Client: Here is the target, an MchS3 family protein from Serratia: MELTMRILKLLIPFLILHSSFLKAAENTEYEILKKTSFFSLGMNGFAGKISDGEMAYNAILNKNNSKDIFIRLAKDEKATPEAKLYAACGLIKLSYREMDPLFLPYKKNKITLLKGDVLRRVSFYDEYTLVLKHGCE

And the starting minibinder: SKPTIEDWKKELSEFMPNPTLSVEDDSDPDVSDVYTLKHGHFYLMADDDEVQLYYANSKGLEHVEFDLDEYSFEDIIEKLKEFAKEKIEEEANQ

The two are predicted to dock like this:
């Protein structure tokens, strides 16, 4: 009786630690994407590779809970406006409908876009309306 | 009191001597236009509220950014020059 109770007491902290580790592993892409300082899709003309932000975006998009993660990212006050544009891209791909309540609070924020070797800085709203109309390519 | 694009161009001429200028207009009159000065690997992007300086090379993009409400123009210029010098020296050492 005492040995089984002692083993159970040790197993509970161990299970809690495993759960925390799995949360941390699931959040690695989230933390990378949250901090992205530019938005790009496809290979950029400077580095000849896709960005770390886009790699994180693609990884999140492939998760079973991707919709919930992108909603969380859209609401995260510490996420960059560029990260929120990636979240809008993901939610459009996932056929999420109620986009404006998530994204219009950030409409006047500026974002940096990279396409090819061209950097542009524009309002979030200007690109958000293109995402609504055409999706993300 | 807000720096003009000519103020940025003048003070940054050491590492951006003859920059190409472009402007991104916004349809919302409450959202300021963004002026971009490009020279070589450098992109300076300024509006009424902030300035950003990007350095772009084969390794990717690095940048610094400053709110105009938090820093004086002179402080920002000093920091932009420090960033630019660092990137030029790193590129020269490759």
């Amino acid at each position: 009786m005492e040995l089984t109770m002692r083993i159970l007491k040790l197993l509970i902290p161990f299970l809690i630690l495993h759960s925390s580790f799995l949360k941390a592993a699931e959040n690695t892409e989230y933390e990378i994407l949250k901090k992205t300082s530019f938005f790009s899709l496809g290979m950029n003309g400077f580095a000849g590779k896709i960005s770390d932000g886009e790699m994180a975006y693609n990884a999140i998009l492939n998760k079973n809970n991707s919709k919930d993660i992108f909603i969380r990212l859209a609401k995260d006050e510490k996420a960059t406006p560029e990260a929120k544009l990636y979240a809008a891209c993901g939610l459009i791909k996932l056929s999420y409908r109620e986009m404006d309540p998530l994204f219009l609070p950030y409409k006047k924020n500026k974002i940096t876009l990279l396409k090819g070797d061209v950097l542009r800085r524009v309002s979030f709203y200007d690109e958000y309306t293109l995402v609504l109309k055409h999706g993300c390519e | 009191s807000k720096p003009t694009i000519e103020d940025w161009k003048k003070e940054l001429s050491e590492f951006m001597p003859n920059p190409t200028l472009s402007v991104e207009d916004d349809s919302d009159p409450d959202v300021s236009d963004v002026y971009t000065l490009k020279h070589g690997h450098f992109y300076l992007m300024a509006d009424d509220d902030e300035v950003q300086l990007y350095y772009a090379n084969s390794k990717g993009l690095e940048h610094v950014e400053f709110d105009l409400d938090e820093y004086s123009f002179e402080d920002i210029i000093e920091k932009l020059k420090e960033f630019a010098k660092e990137k030029i020296e790193e590129e020269a050492n490759q």

How does it sit?

Consultant: The binder's sheet lies against the target's strands. Binder Tyr43, Met45, Tyr54 and Leu61 gather around target Leu119, while binder Glu24, Asp47 and Glu50 pair with target Arg120, Lys110 and Arg121, respectively. All structures and outcomes here are computed, not measured, and real binding may differ.

Client: In the first round, would the binder mutation Gln52Leu be expected to weaken binding?

Consultant: No; better binding is expected. This strand position loses its hydrogen bond to target Arg121 but still rests against it. The bond seems dispensable, though the contacts don't explain the gain. This variant becomes the parent sequence.

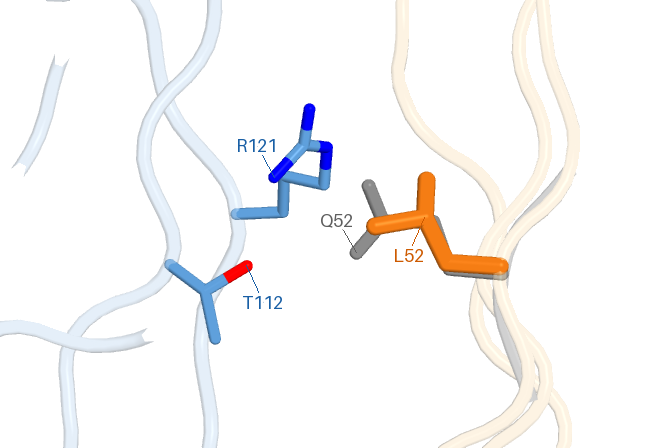
Gln52Leu, with the old side chain gray, the new one orange, and target Thr112 and Arg121 blue. In every panel, a dashed line is a polar contact in that particular model; the text follows the consensus of the predictions, so the two can differ.

Client: Is Tyr43Arg with Asn57Val predicted to bind more tightly than that parent sequence?

Consultant: No, less tightly, by prediction. Arginine still touches target Leu119 but loses tyrosine's hydrogen bond to the target Asp117 backbone, a possible cause. Binder position 57 only grazes target Phe46 either way.

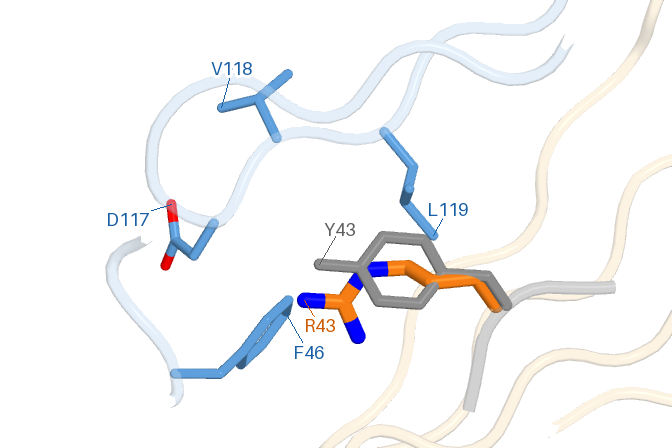
Tyr43Arg beside target Phe46, Asp117, Val118 and Leu119.

Client: Is Asp26Tyr expected to increase affinity?

Consultant: No; a decrease is expected. The loop tyrosine lies against target Lys110, Val122 and Ser123, trading a hydrogen bond with target Ser123 for one with the target Arg121 backbone. Binder Glu24 loses packing, so the ring may crowd its neighbor.

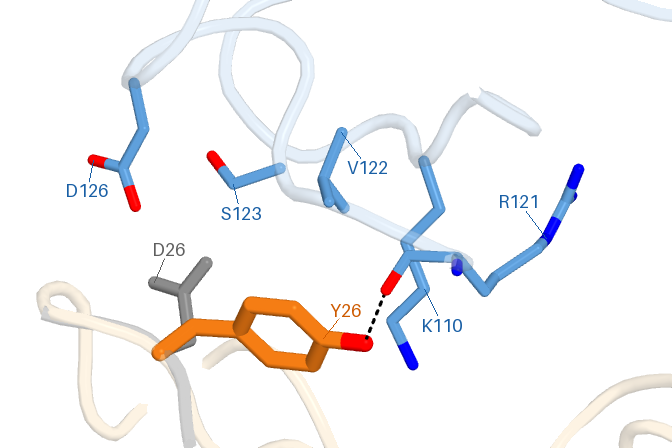
Asp26Tyr among target Lys110, Arg121, Val122, Ser123 and Asp126.

Client: Does Tyr43Asp with His63Tyr retain less predicted affinity?

Consultant: Yes, far less is predicted. Binder position 63 still meets target Ser37, but position 43 again loses its bond to target Asp117. A carboxylate against the hydrophobic target Leu119 is probably costly, although neither mutation appears alone.

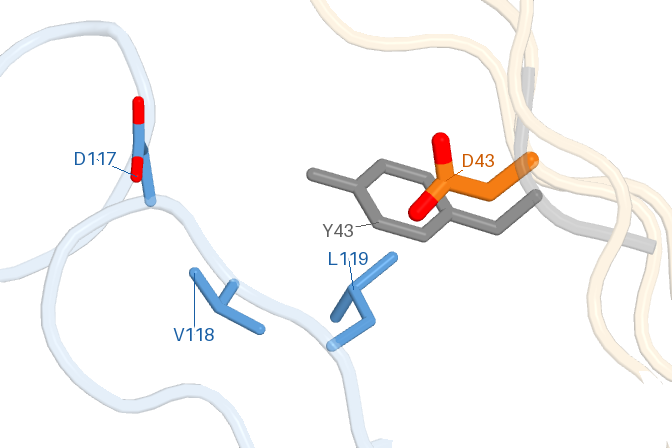
Tyr43Asp beside target Asp117, Val118 and Leu119.

Client: Suppose I claim Leu61Ile is predicted to make a better binder. Do you agree?

Consultant: Agreed, it is predicted to bind better, and it joins the parent sequence. Both side chains reach from a strand to target Phe38, Leu114 and Leu119. Isoleucine's branching may suit the strand or this hydrophobic patch better.

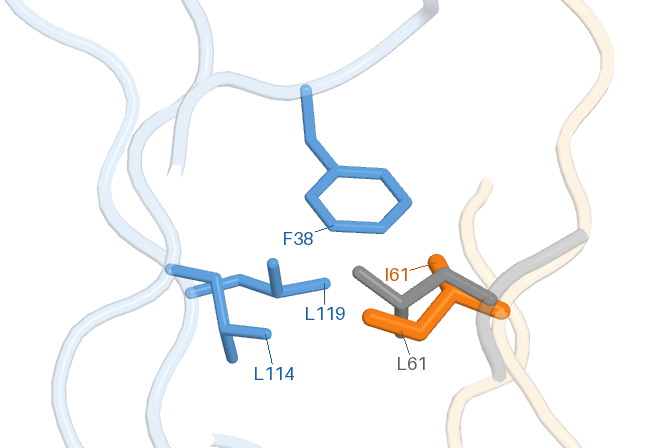
Leu61Ile with target Phe38, Leu114 and Leu119.

Client: Does Glu24Lys with Asp28Ser leave modelled binding intact?

Consultant: No, it impairs modelled binding. Lysine keeps contact with target Val122 but cannot form glutamate's salt bridge to target Arg120, plausibly the main cost. Binder position 28 gives up only a faint touch on target Lys108.

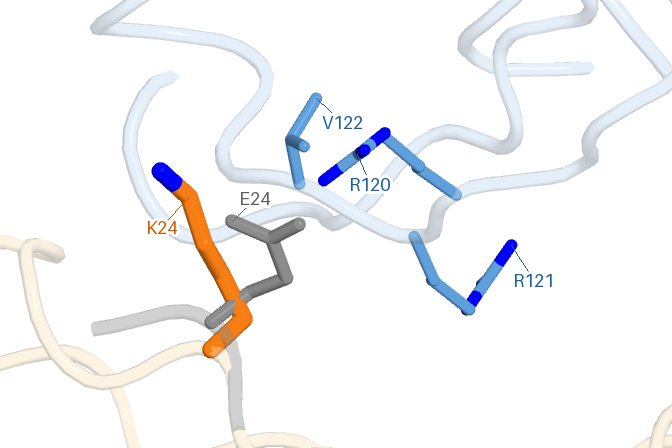
Glu24Lys near target Arg120, Arg121 and Val122.

Client: Would weaker binding be expected from Glu50Arg?

Consultant: No, comparable binding is expected, although a salt bridge with target Arg121 gives way to neighboring positive charges. That bridge apparently contributes little. The parent sequence stays, as it does after any tie.

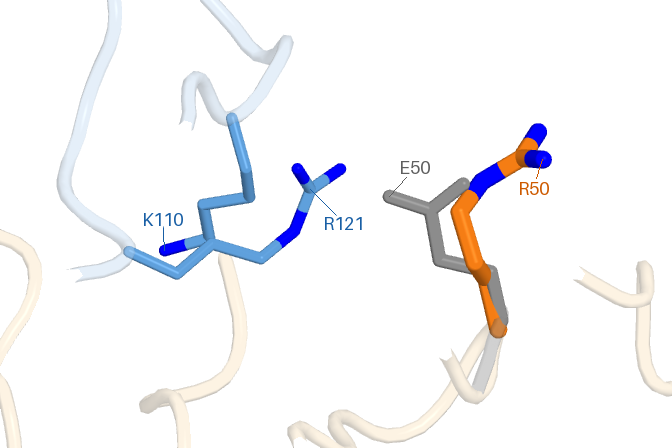
Glu50Arg near target Lys110 and Arg121.

Client: Is Tyr43Glu with Ile61Leu modelled to bind more tightly?

Consultant: No, it is modelled to bind less tightly. Glutamate loses the bond to target Asp117 and puts charge beside target Leu119. The restored leucine, previously less favored, touches target Phe46 instead of Leu114. Either mutation could contribute.

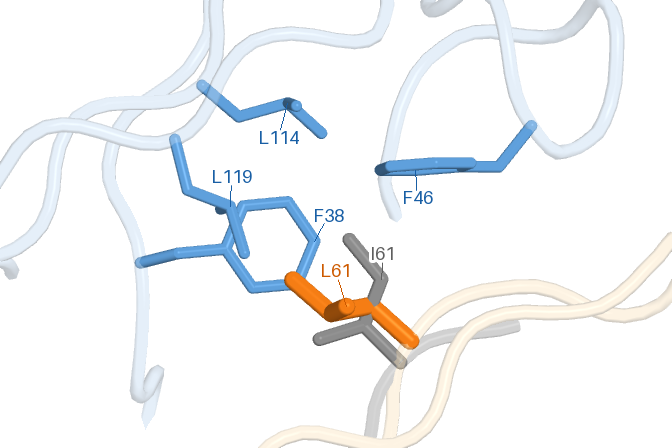
Ile61Leu with target Phe38, Phe46, Leu114 and Leu119.

Client: Is Asp47Ser expected to raise affinity?

Consultant: No; no change is expected. This loop position loses its salt bridge to target Lys110, but binder Asp26 picks up that lysine, perhaps compensating.

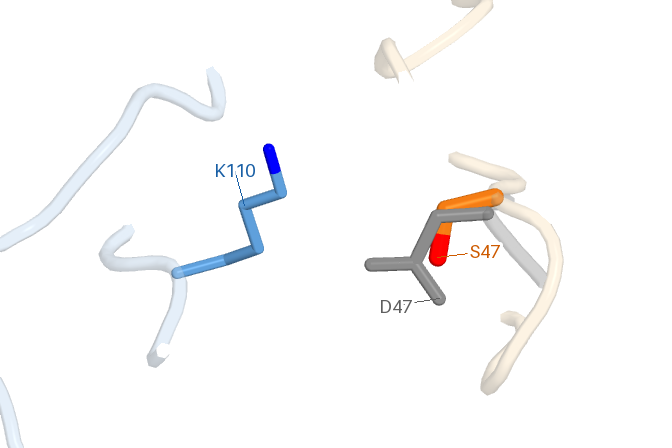
Asp47Ser beside target Lys110.

Client: Does the Glu24Pro variant retain less computed affinity?

Consultant: Yes, it is predicted to retain far less. Proline loses glutamate's contacts with target Arg120, Arg121 and Val122, and the nearby binder loop sheds contacts too. Lacking a backbone amide hydrogen, proline may also distort this strand.

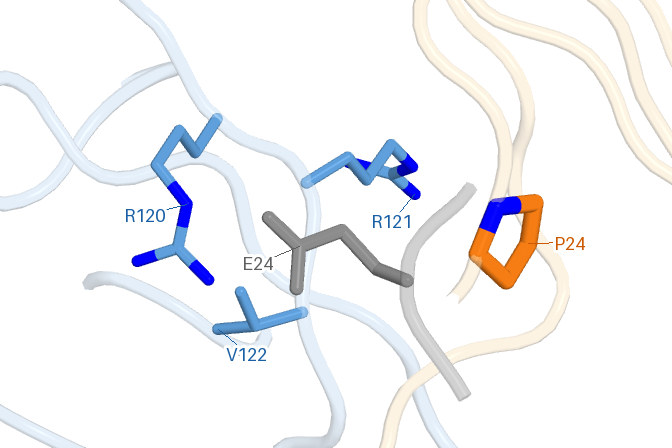
Glu24Pro near target Arg120, Arg121 and Val122.

Client: My claim for this round is that Asp26Ala with Met45Phe is predicted to bind better. Agree or disagree?

Consultant: Agree, as a prediction, and both enter the parent sequence. Alanine gives up a hydrogen bond to target Ser123 but removes a negative charge near target Asp126. Phenylalanine covers target Leu119, Arg120 and Arg121 as methionine does, perhaps more snugly. The credit cannot be divided.

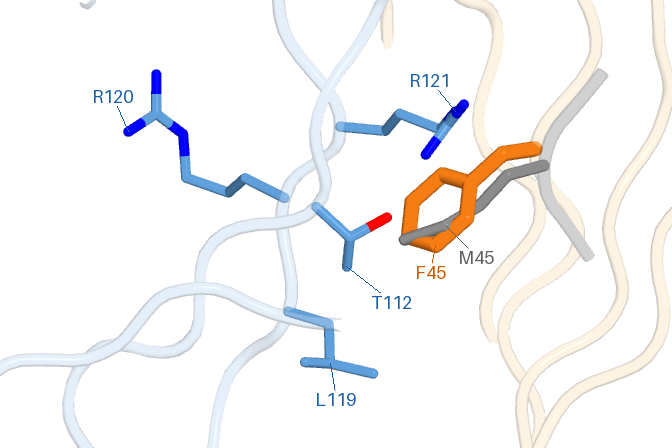
Met45Phe with target Thr112, Leu119, Arg120 and Arg121.

Client: Does Glu50Asp leave computed binding intact?

Consultant: Yes, computed binding is essentially untouched. The shorter acid no longer reaches target Arg121, again suggesting that this salt bridge is optional.

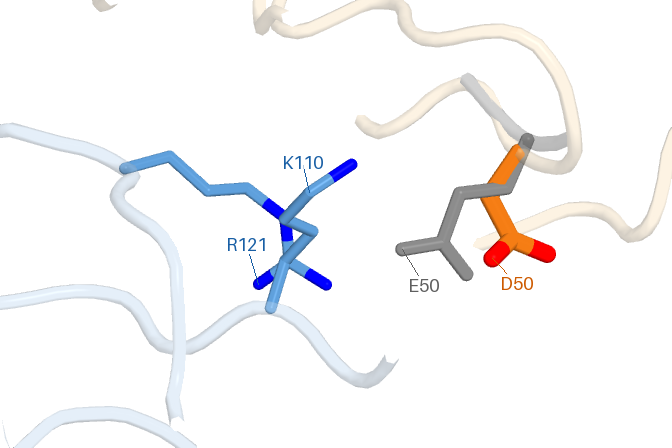
Glu50Asp near target Lys110 and Arg121.

Client: Would Ala26Tyr with Phe45Tyr be expected to bind less well?

Consultant: Yes, much weaker binding is predicted, despite new hydrogen bonds from binder Tyr26 and Tyr45 to the target backbone at Arg121 and Leu119, respectively. Binder Glu24, Ser27 and Asp28 all lose contacts. Crowding in the loop and the cost of burying a hydroxyl are both plausible causes.

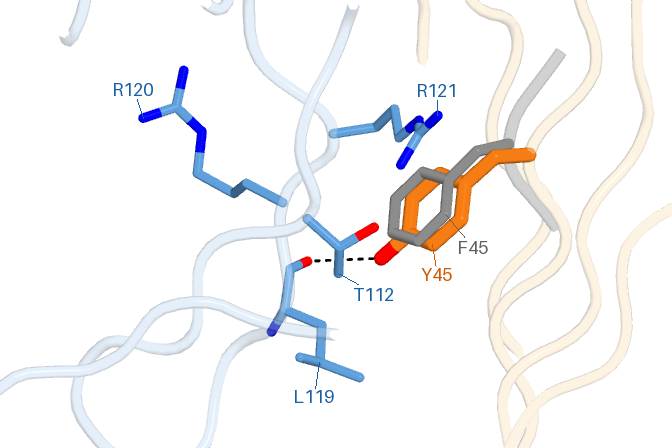
Phe45Tyr with target Thr112, Leu119, Arg120 and Arg121.

Client: Is the Leu52Ser variant predicted to bind more tightly?

Consultant: No, about as tightly, by prediction. Serine hardly reaches target Arg121, where leucine packs. The earlier gain here may therefore owe more to removing glutamine than to adding leucine.

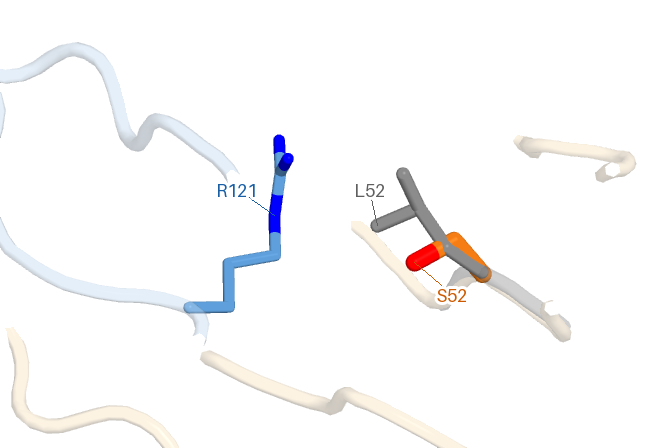
Leu52Ser beside target Arg121.

Client: Is Asp30His expected to increase affinity?

Consultant: No; no change is expected. Either side chain at this loop position only brushes target Lys108, so there seems little to gain or lose.

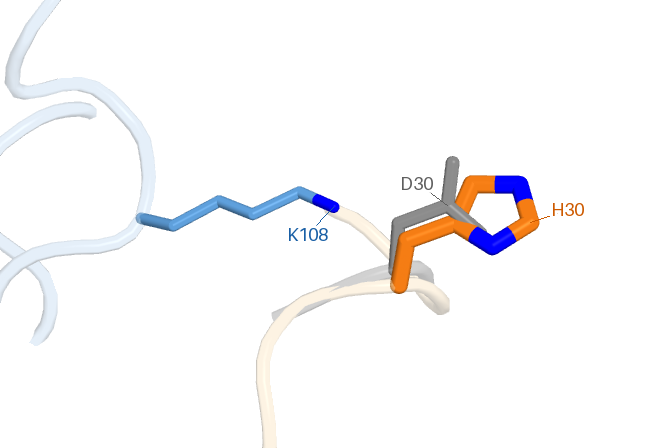
Asp30His beside target Lys108.

Client: Does the Tyr54Phe variant retain less predicted affinity?

Consultant: No, it is predicted to retain about the same. This strand position loses its hydrogen bonds to target Thr112 and the target Ser37 backbone, but the ring still rests on target Thr112 and Leu119. The ring seems to matter more than the hydroxyl.

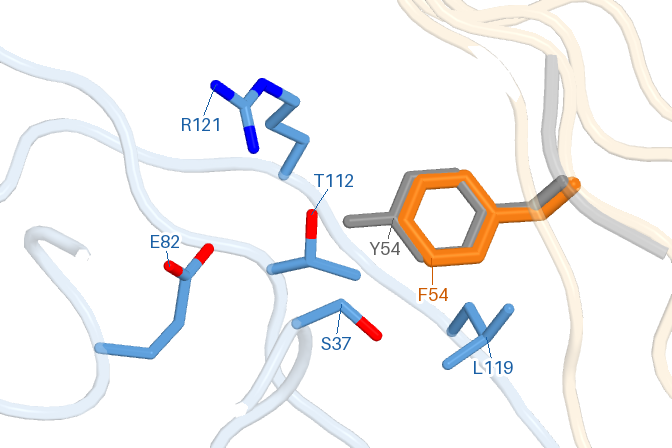
Tyr54Phe with target Ser37, Glu82, Thr112, Leu119 and Arg121.

Client: I claim Val31Asp with Ile61Glu is predicted to bind better. Do you agree?

Consultant: I disagree; it is predicted to bind worse. Binder Asp31 trades packing for a salt bridge with target Lys110, while binder Glu61 keeps target Phe38 but loses Leu114 and Leu119. Charge probably suits that hydrophobic patch poorly, though either mutation could contribute.

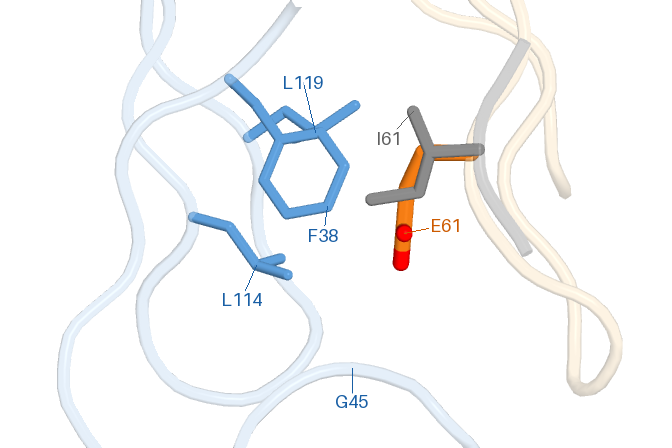
Ile61Glu with target Phe38, Gly45, Leu114 and Leu119.

Client: Does Val31Leu leave modelled binding intact?

Consultant: Yes, modelled binding is essentially unchanged. The loop leucine stays against target Lys108 but leaves Lys110, and binder Asp28 lets go of target Lys107. These lost contacts appear to matter little.

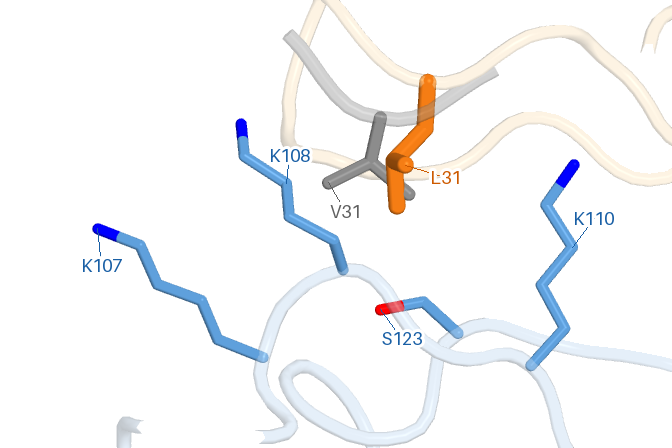
Val31Leu near target Lys107, Lys108, Lys110 and Ser123.

Client: Would Glu24Leu with Tyr54Leu be expected to bind less well?

Consultant: Yes, weaker binding is predicted. Binder Leu24 touches target Arg120 but cannot form the salt bridge. Binder Leu54 keeps target Leu119 while losing Thr112 and Ser37, and binder Phe45 also slips off target Leu119. The missing charge, the missing ring or both may be responsible.

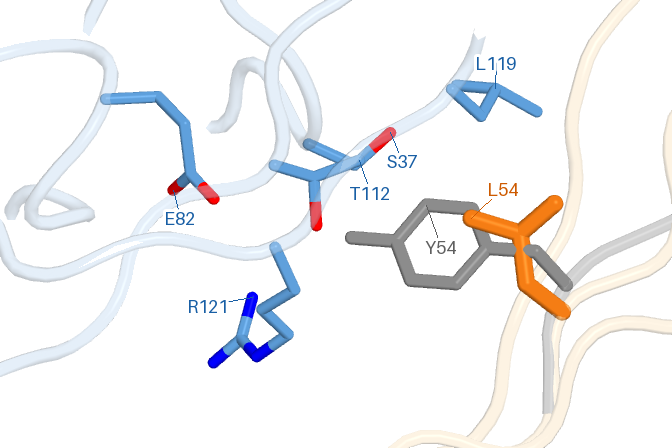
Tyr54Leu with target Ser37, Glu82, Thr112, Leu119 and Arg121.

Client: Which design ranks best overall?

Consultant: The one carrying Asp26Ala, Met45Phe, Gln52Leu and Leu61Ile. It is predicted to bind far better than the start, with a confidently modelled interface.

Its sequence is: SKPTIEDWKKELSEFMPNPTLSVEDASDPDVSDVYTLKHGHFYLFADDDEVLLYYANSKGIEHVEFDLDEYSFEDIIEKLKEFAKEKIEEEANQ

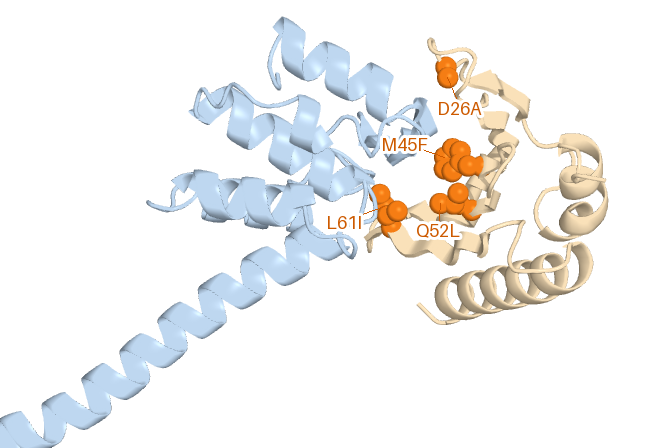
The whole final complex, with the target pale blue, the binder pale orange, and the side chains that differ from the start as orange spheres.

Client: So what does this target want from a binder?

Consultant: The predictions favor uncharged, largely hydrophobic side chains around target Leu119. On the binder, that means isoleucine at 61, phenylalanine at 45, an aromatic ring at 54, and tyrosine at 43, which also bonds to the target backbone. They also favor glutamate at binder position 24, facing target Arg120, and a small neutral residue at 26, though alanine's benefit there is not separated from that of Phe45. At 52, leucine ranks above glutamine, and serine does about as well as leucine.

The acids at binder positions 30, 47 and 50 look individually replaceable. The predictions disfavor proline at 24 and tyrosine at 26. On the less direct evidence of paired mutations, they also argue against charge at 43 or 61, tyrosine at 45, and giving up the acid at 24.